# Side-chain changes in a minibinder against HybE

The target was the [NiFe]-hydrogenase assembly chaperone HybE from Pseudomonadota.

Target sequence: MNSDSPDLCATRVASLFERIHREQMAGLPLLNNDLSVTTLGFQEFEGRIQGMLITPWMMALLRFPGPQDDWHTQALGSKHMIAFPSGTYRFLINVVDELGVCQMHSLHSPMHRFANQAAAVAEAQSFMDKLLVTPPGGVHYDPVDEELLGKIMRGEKVPEMDKDGNFRQPPPPRSSESNPSLTETT

Starting binder sequence: FKNIINILEFMFLNFEDEDDEASEKLEELLKELRAALKEGKSEEEIRELIEKFIELFLQKVAEIYEDQ

In silico complex, binder last:
């Protein structure tokens, strides 16, 4: 049962995935061994705890069920589109020992694109900084095309490989949205 | 091995929208992994299947990059 605070939940997630890393995943050829398990941005949102998990094999946003959720009745791997102020994201039902059922949204899998932990943390932090922020002018794009929607909702395009590859970053910054130092709420 | 298999399945399912043909091969390997675990196959046999899955998964990712 998870009625933990966000900080306690983050600690339990980190401890569990550190153990999984050391005891089960270590040595597998899919790992980026320059990375370590880290959690950040754990918070309560709409009665559920959520936060970012970084591991040597994946970067994922986790959500945990609230009291009225029926996630325990849903099939592993079932897809759920979850709306946030920044957009709608695809989450999968997963079960992790000791944590129980959760929803997970993968930002990156595998993790070999990151040269070091700081790069992975910067990517995760950037996503969390935008997650609960509605872009100026609203986000009223049609969710009709799942393929296009999936790319947009990740906050960045899936690494877009131009003709000469080597293009993993979003387009150049335009004089983008005003700083979200809360001059405008909601 | 249960956590590893669940992690691999999660990674595969999030990638599925970009891979039609390879998805079938990886799905079959996940089924083989789960059957091997249920049947009590040796740790060596399960590890070999895991490494085969990882190899195919990473090969697929690399091919997507090169196809562009």
């Amino acid at each position: 049962m998870n009625s933990d605070s966000p900080d306690l939940c983050a600690t339990r997630v980190a401890s569990l995935f550190e153990r999984i890393h050391r005891e089960q995943m270590a040595g597998l050829p899919l790992l980026n061994n320059d990375l370590s398990v880290t959690t950040l941005g754990f918070q309560e949102f709409e009665g559920r705890i959520q936060g970012m998990l970084i591991t040597p094999w994946m970067m994922a946003l986790l959500r945990f069920p609230g009291p009225q959720d029926d996630w325990h009745t849903q099939a592993l791997g079932s897809k759920h589109m979850i709306a946030f102020p920044s957009g709608t994201y695809r989450f999968l039902i997963n079960v992790v020992d000791e944590l129980g059922v959760c929803q997970m949204h993968s930002l990156h899998s595998p993790m070999h694109r990151f040269a070091n932990q700081a790069a992975a943390v910067a990517e995760a932090q950037s996503f969390m900084d935008k997650l609960l922020v509605t872009p100026p002018g609203g986000v009223h794009y049609d969710p009709v095309d799942e393929e296009l929607l999936g790319k947009i909702m990740r906050g960045e395009k899936v690494p877009e490989m131009d003709k000469d590859g080597n293009f993993r970053q979003p387009p150049p910054p335009r004089s983008s949205e005003s700083n979200p130092s809360l001059t405008e709420t909601t | 091995f249960k956590n590893i298999i669940n992690i691999l399945e999660f990674m595969f399912l999030n990638f599925e929208d970009e891979d039609d043909e390879a998805s079938e091969k990886l799905e079959e390997l996940l089924k083989e992994l789960r059957a091997a675990l249920k049947e009590g196959k040796s740790e060596e046999e399960i590890r070999e299947l895991i490494e085969k899955f990882i190899e195919l998964f990473l090969q697929k990712v690399a091919e997507i990059y090169e196809d562009q």

All structures and binding effects described here were computed, and none was measured experimentally.

## L13V and E16Q

With L13V and E16Q, predicted binding was about unchanged relative to the reference, the best design so far and at this point the starting binder. Valine kept the contact that binder Leu13 had made with target Leu92. Gln16 replaced the salt bridge from Glu16 to target Lys79 with a hydrogen bond, and binder Asp17 lost its bridge to the same lysine. Those charge pairs appeared dispensable, and the reference stayed.

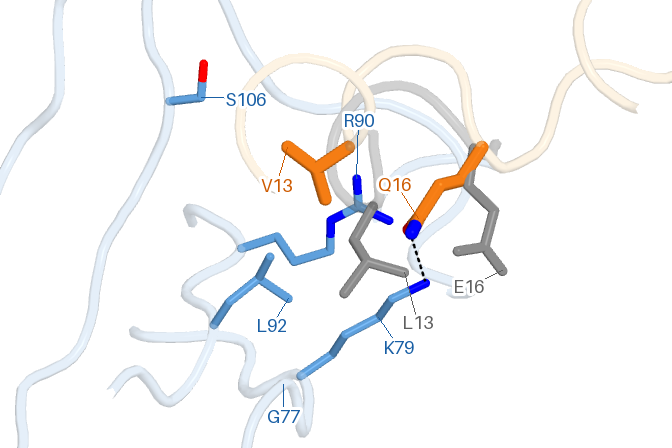
L13V and E16Q near target Lys79, Arg90 and Leu92, with old side chains in gray, new ones in orange and target residues in blue. These views use one predicted model apiece and draw its polar contacts as dashes; the discussion ignores those that don't recur across predictions.

## F10V and I54S

According to the prediction, the F10V and I54S design bound worse than the reference. Phe10, in the binder's first helix, had rested against target Met58, Leu92, Met104 and Ser106, whereas the smaller valine reached only Asn94 and Met104. In the third helix, Ser54 kept target Pro29 and Leu30 but lost Leu28. Either change could have been responsible, and neither was kept.

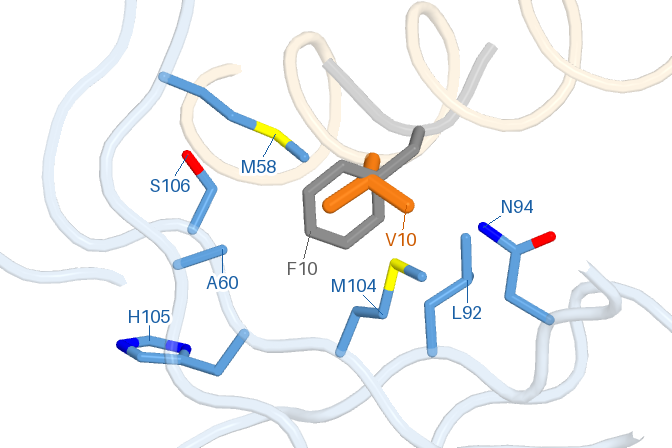
F10V beside target Met58, Leu92, Asn94, Met104 and Ser106.

## M11L

Predicted binding strength for M11L seemed roughly level with the reference. Binder Met11 had touched target Leu30, Trp57, Ser109 and Pro110, while leucine touched only Leu30. A shorter hydrophobic side chain was apparently enough here, but the change was not adopted.

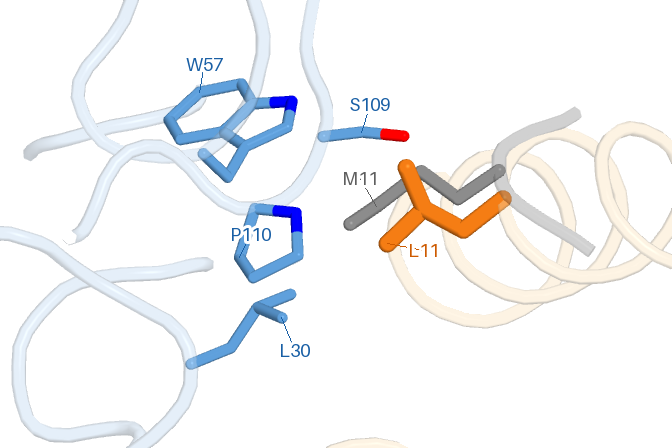
M11L among target Leu30, Trp57, Ser109 and Pro110.

## I7P

I7P in the binder was expected to lower affinity. Ile7 had lain against target Met25 and Trp57, and proline retained only Met25. The binder also shifted, with its Phe10 leaving target Leu92 and its Met11 leaving Ser109. Proline cannot donate a backbone hydrogen bond, so it probably disturbed the first helix as well as shrinking the contact. It was discarded.

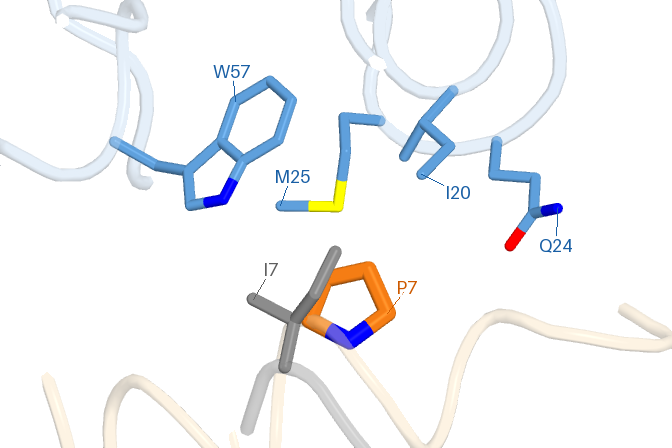
I7P near target Ile20, Gln24, Met25 and Trp57.

## I7M and L58W

Against the reference, I7M with L58W was predicted to give a poorer binder. Met7 preserved isoleucine's contacts with target Met25 and Trp57. In the third helix, Trp58 kept leucine's partners, target Leu30 and Pro110, and added His112 and a hydrogen bond to the Pro29 backbone. Binder Asp17 lost its salt bridge to target Lys79. The extra contacts did not translate into a better prediction, and the pair was dropped.

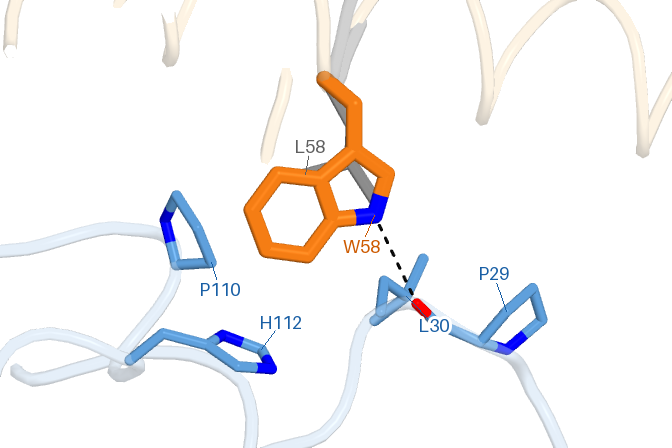
L58W beside target Pro29, Leu30, Pro110 and His112.

## N6K and D17T

For N6K with D17T, computed binding was about the same as for the reference. Binder Asn6 had hydrogen-bonded to the backbone of target Val95; lysine instead paired with Asp97. In the binder's loop, Thr17 gave up aspartate's salt bridges to target Lys79 and Arg90, and the binder shifted. Gains and losses may have cancelled, or these polar contacts may have mattered little. The reference was retained.

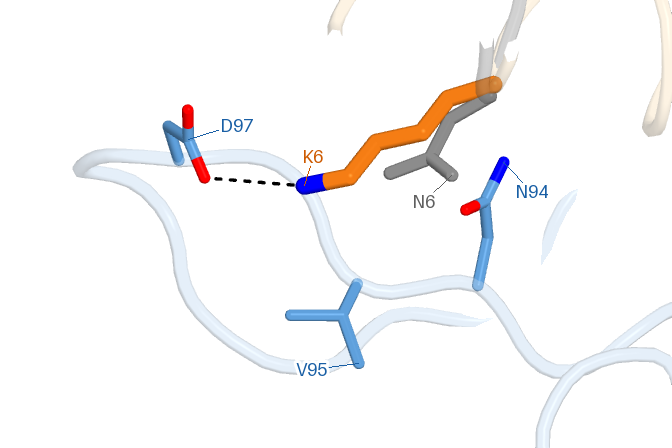
N6K near target Asn94, Val95 and Asp97.

## L58F

The prediction had L58F binding worse than the reference. Phenylalanine kept target Leu30 and Pro110 and reached His112, but binder Ile54 came away from target Leu28. This isolated change, which was rejected, suggested that a bulky ring at position 58 disturbed neighbouring packing, as tryptophan might also have done.

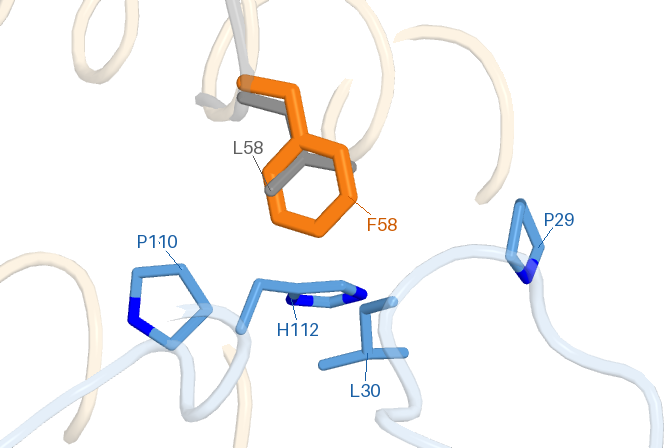
L58F near target Pro29, Leu30, Pro110 and His112, with the old binder laid onto the new pose.

## M11Y and L58I

Predicted binding strength with M11Y and L58I was far lower than for the reference. Binder Met11 and Leu58 had both met target Leu30 and Pro110, so altering them together may have spoiled a shared patch. The new design could not be placed on the target reliably, leaving no contacts to test that idea. It was set aside.

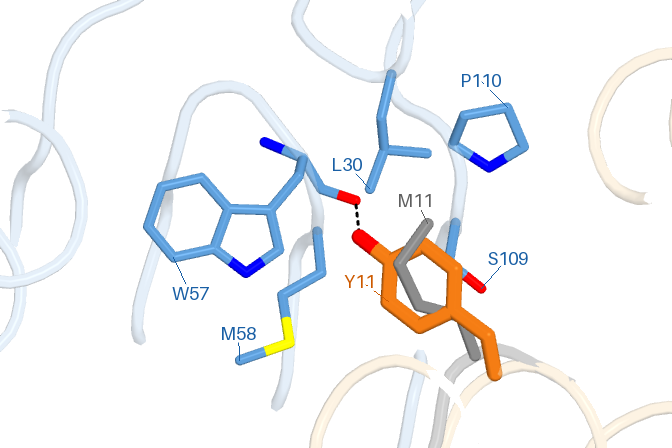
M11Y with target Leu30, Trp57, Met58, Ser109 and Pro110.

## F1M

F1M was expected to raise affinity for the target. Neither phenylalanine nor methionine at the binder's N-terminus held a lasting contact with HybE, so the contacts did not explain the gain. This design became the reference, and Met1 was carried forward.

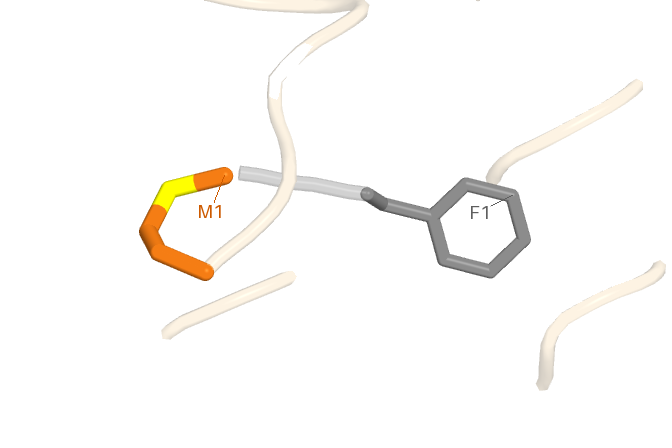
F1M with the old binder laid onto the new pose and no target residue close enough to be drawn.

## I54Q and L58R

Compared with the new reference, I54Q and L58R were predicted to leave a far poorer binder. Gln54 still lay along target Leu28, Pro29 and Leu30. Arg58, however, lost leucine's hold on Leu30 and Pro110 and only grazed Pro29, while binder Met11 also left Pro110. A charged side chain plausibly suited this nonpolar surface badly, although glutamine may have contributed. Both changes were abandoned.

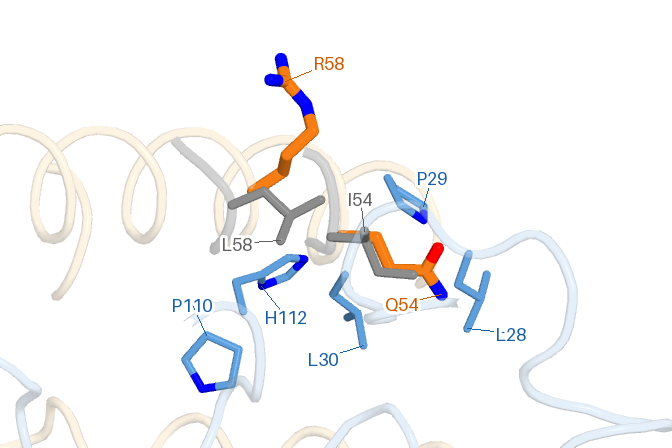
I54Q and L58R near target Leu28, Pro29, Leu30, Pro110 and His112.

## K2L and I54F

With K2L and I54F, modelled binding weakened relative to the reference. Binder Lys2 had only brushed target Gln24, and leucine found no regular partner. Phe54 kept target Leu28 and Leu30 but exchanged Pro29 for Met25. Binder Ile7 moved from target Met25 to Ile20, and binder Met11 lost Ser109 and Pro110. The ring may have crowded its neighbours, and the pair was not kept.

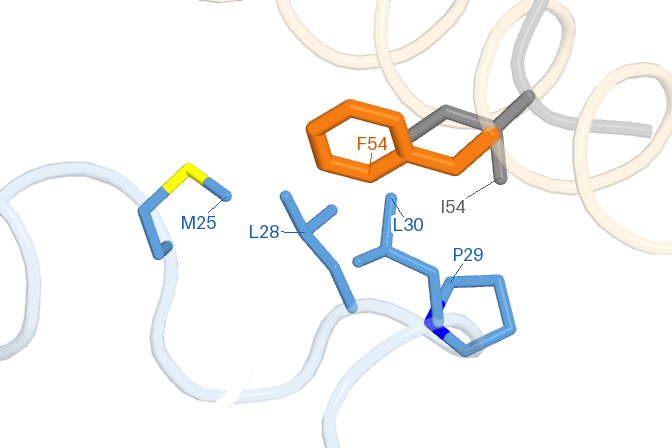
I54F beside target Met25, Leu28, Pro29 and Leu30.

## E9K and L13F

According to the prediction, the E9K and L13F design bound less well than the reference. Binder position 9 made no persistent contact with either charge. Leu13 had only skimmed target Gly77, Arg90 and Leu92 in this reference, whereas phenylalanine settled against Leu92. Binder Asn3 gained a hydrogen bond to the target Asp97 backbone, but binder Met11 lost Pro110. These mixed effects offered no clear cause, and the reference stood.

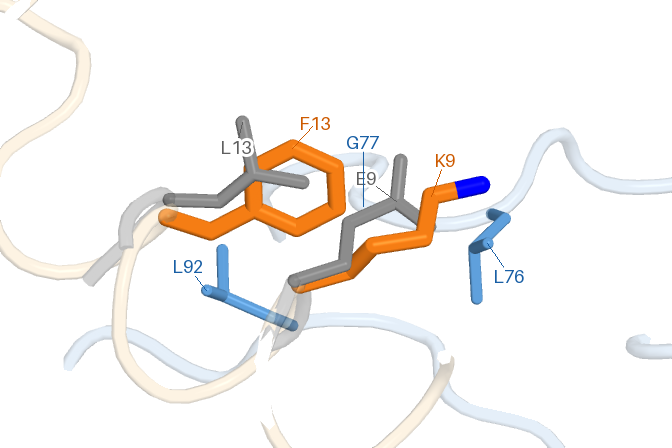
L13F and E9K near target Leu76, Gly77 and Leu92, with the old binder laid onto the new pose.

## L13V and E16K

Computed binding strength for L13V with E16K seemed about level with the reference. Val13 again met target Leu92. Reversing the charge at binder position 16 removed a salt bridge, in this reference to target Arg90, and the binder shifted. As with E16Q, the loop's charge pairing looked expendable. Neither change was carried forward.

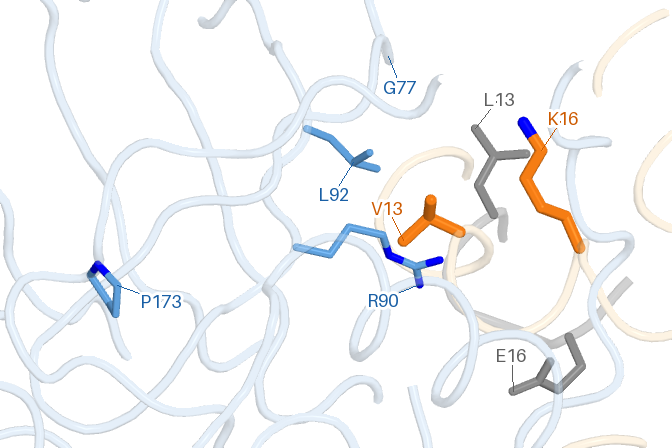
L13V and E16K with target Gly77, Arg90, Leu92 and Pro173.

## N14D and E27T

N14D and E27T were expected to leave affinity essentially intact. Binder Asn14 had touched and hydrogen-bonded to target Ser106; aspartate kept the hydrogen bond and added a salt bridge to Arg90. Position 27, in the binder's second helix, made no steady contact before or after. The new charge pair brought no evident benefit, perhaps because water competes for such groups, and the reference remained.

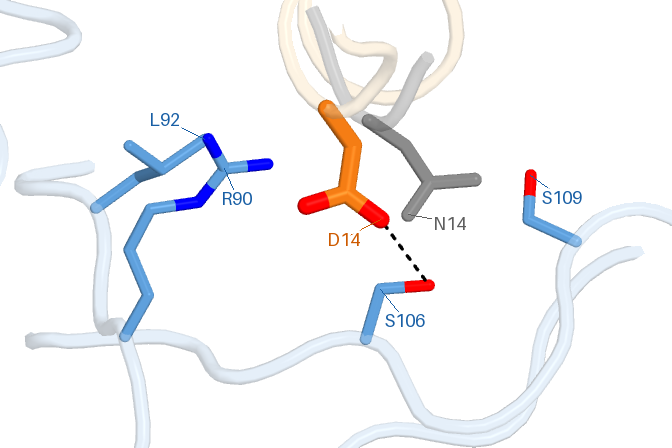
N14D near target Arg90, Leu92, Ser106 and Ser109.

## R34Y and Y65E

Against the reference, R34Y with Y65E was predicted to give a better binder. Neither position held a steady target contact before or after, although Tyr65 had hydrogen-bonded to target Arg113 in the starting design. The backbone of binder Leu13 gained a hydrogen bond to target Arg90, so any benefit was probably indirect and could not be assigned to one change. Both entered the new reference.

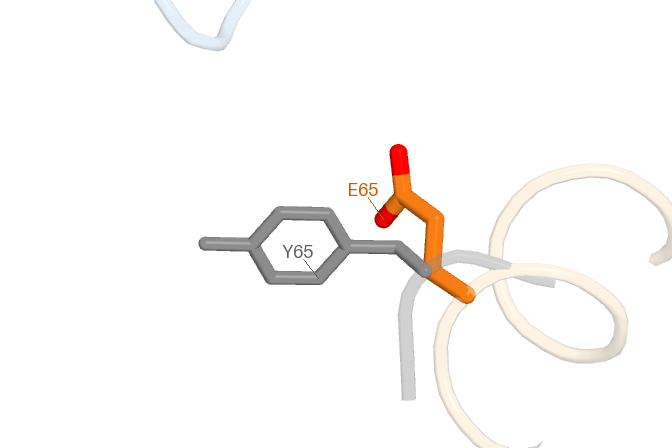
Y65E, with no target residue close enough to be drawn.

## F10V and E18M

For F10V with E18M, predicted binding was weaker than for the reference. Val10 kept target Met104 and reached Leu76 and Asn94, but lost phenylalanine's contacts with Met58, Leu92 and Ser106. Binder position 18, in the loop, stayed clear of the target. F10V had now accompanied a predicted decline with two different partner changes, which pointed to the missing ring as the likely cause. The design was rejected.

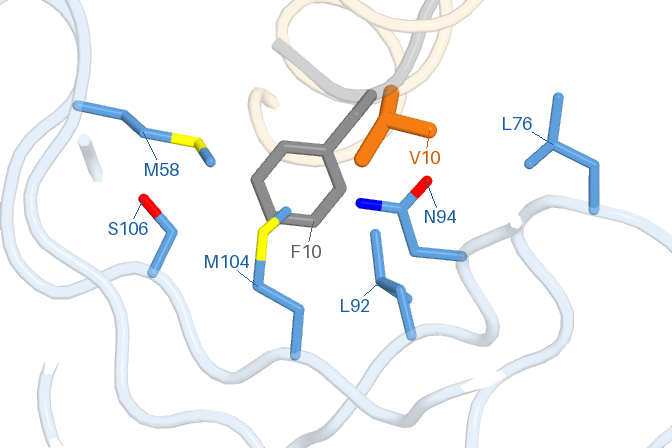
F10V among target Met58, Leu76, Leu92, Asn94, Met104 and Ser106.

## L13N and I54L

The prediction placed the L13N and I54L design below the reference in binding. Asn13 lost the backbone hydrogen bond to target Arg90 and made only glancing contact with Gly77, Arg90 and Leu92. Leu54 kept isoleucine's partners, target Leu28, Pro29 and Leu30, but binder Phe57 lost Leu30. A polar group beside Leu92 or the altered branching at position 54 could have been at fault. Neither was retained.

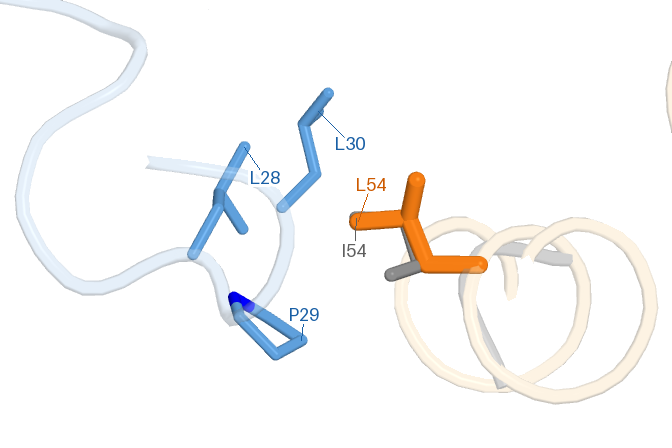
I54L along target Leu28, Pro29 and Leu30.

## E9M and I54S

Predicted binding strength with E9M and I54S seemed higher than for the reference. Binder Glu9 had lacked a steady partner, whereas methionine made a hydrophobic contact with target Leu76. Ser54 stayed against target Leu28, Pro29 and Leu30 and added a hydrogen bond to the Leu30 backbone, which isoleucine's side chain could not form. Binder Asn3 also moved from target Gln24 to Val96 and Asp97.

Both changes were kept, though their shares could not be separated. Their success suggested that the earlier decline with F10V and I54S had owed more to the valine.

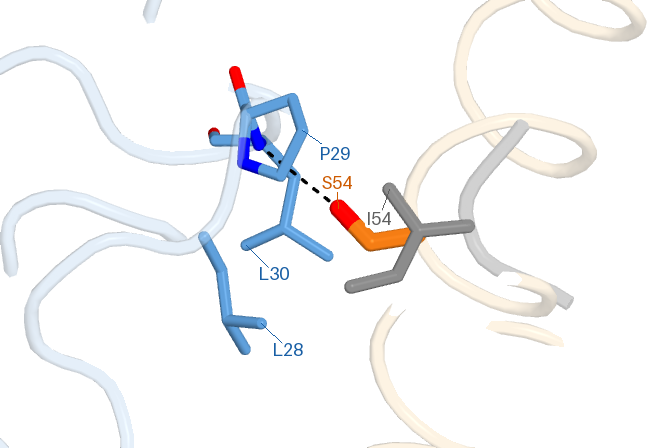
I54S along target Leu28, Pro29 and Leu30.

## The resulting binder

This last design was the best overall, carrying F1M, E9M, R34Y, I54S and Y65E. It was predicted to bind far better than the starting binder, with a confidently modelled interface in which binder Tyr34 had joined Met9 against target Leu76.

Final binder sequence: MKNIINILMFMFLNFEDEDDEASEKLEELLKELYAALKEGKSEEEIRELIEKFSELFLQKVAEIEEDQ

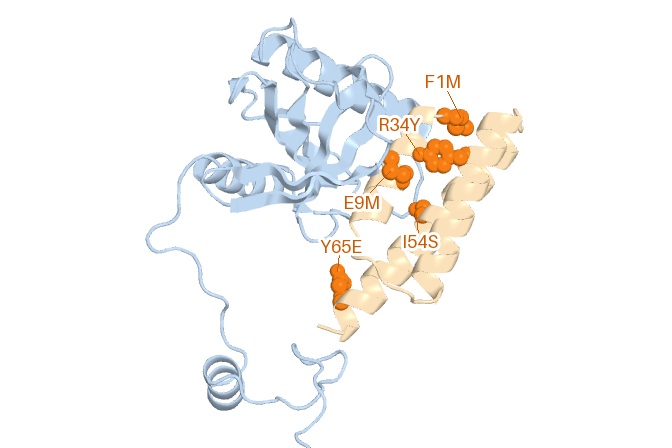
The final complex, with the target in pale blue, the binder in pale orange and side chains that differ from the start as orange spheres.

## What the predictions favored against HybE

The predictions favored a largely hydrophobic face on the binder's first helix. Phe10 appeared central, its ring ending up among target Met58, Ala60, Leu92, Met104, His105 and Ser106. Ile7 and Met11 covered target Trp57, with leucine tolerated at position 11. Position 13 accepted leucine or valine beside target Leu92, while designs with phenylalanine or asparagine there fared worse. Met9 and Tyr34 extended the face to target Leu76, though neither was tested alone.

On the third helix, the predictions favored modest side chains against the target's Leu28 to Leu30 loop. Position 58 did best with leucine. Position 54 worked with isoleucine or, alongside Met9, with a serine that bonded to the target backbone. Binder Phe57 and Val61 covered target Pro110.

The predictions argued against proline at binder position 7 and an aromatic ring at 58. With less certainty, since the changes came in pairs, they also disfavored valine at 10, phenylalanine at 54, arginine at 58, and tyrosine at 11 combined with isoleucine at 58. Salt bridges to target Lys79 and Arg90 came and went with little predicted effect, so preserving close nonpolar packing appeared more useful than adding charge pairs.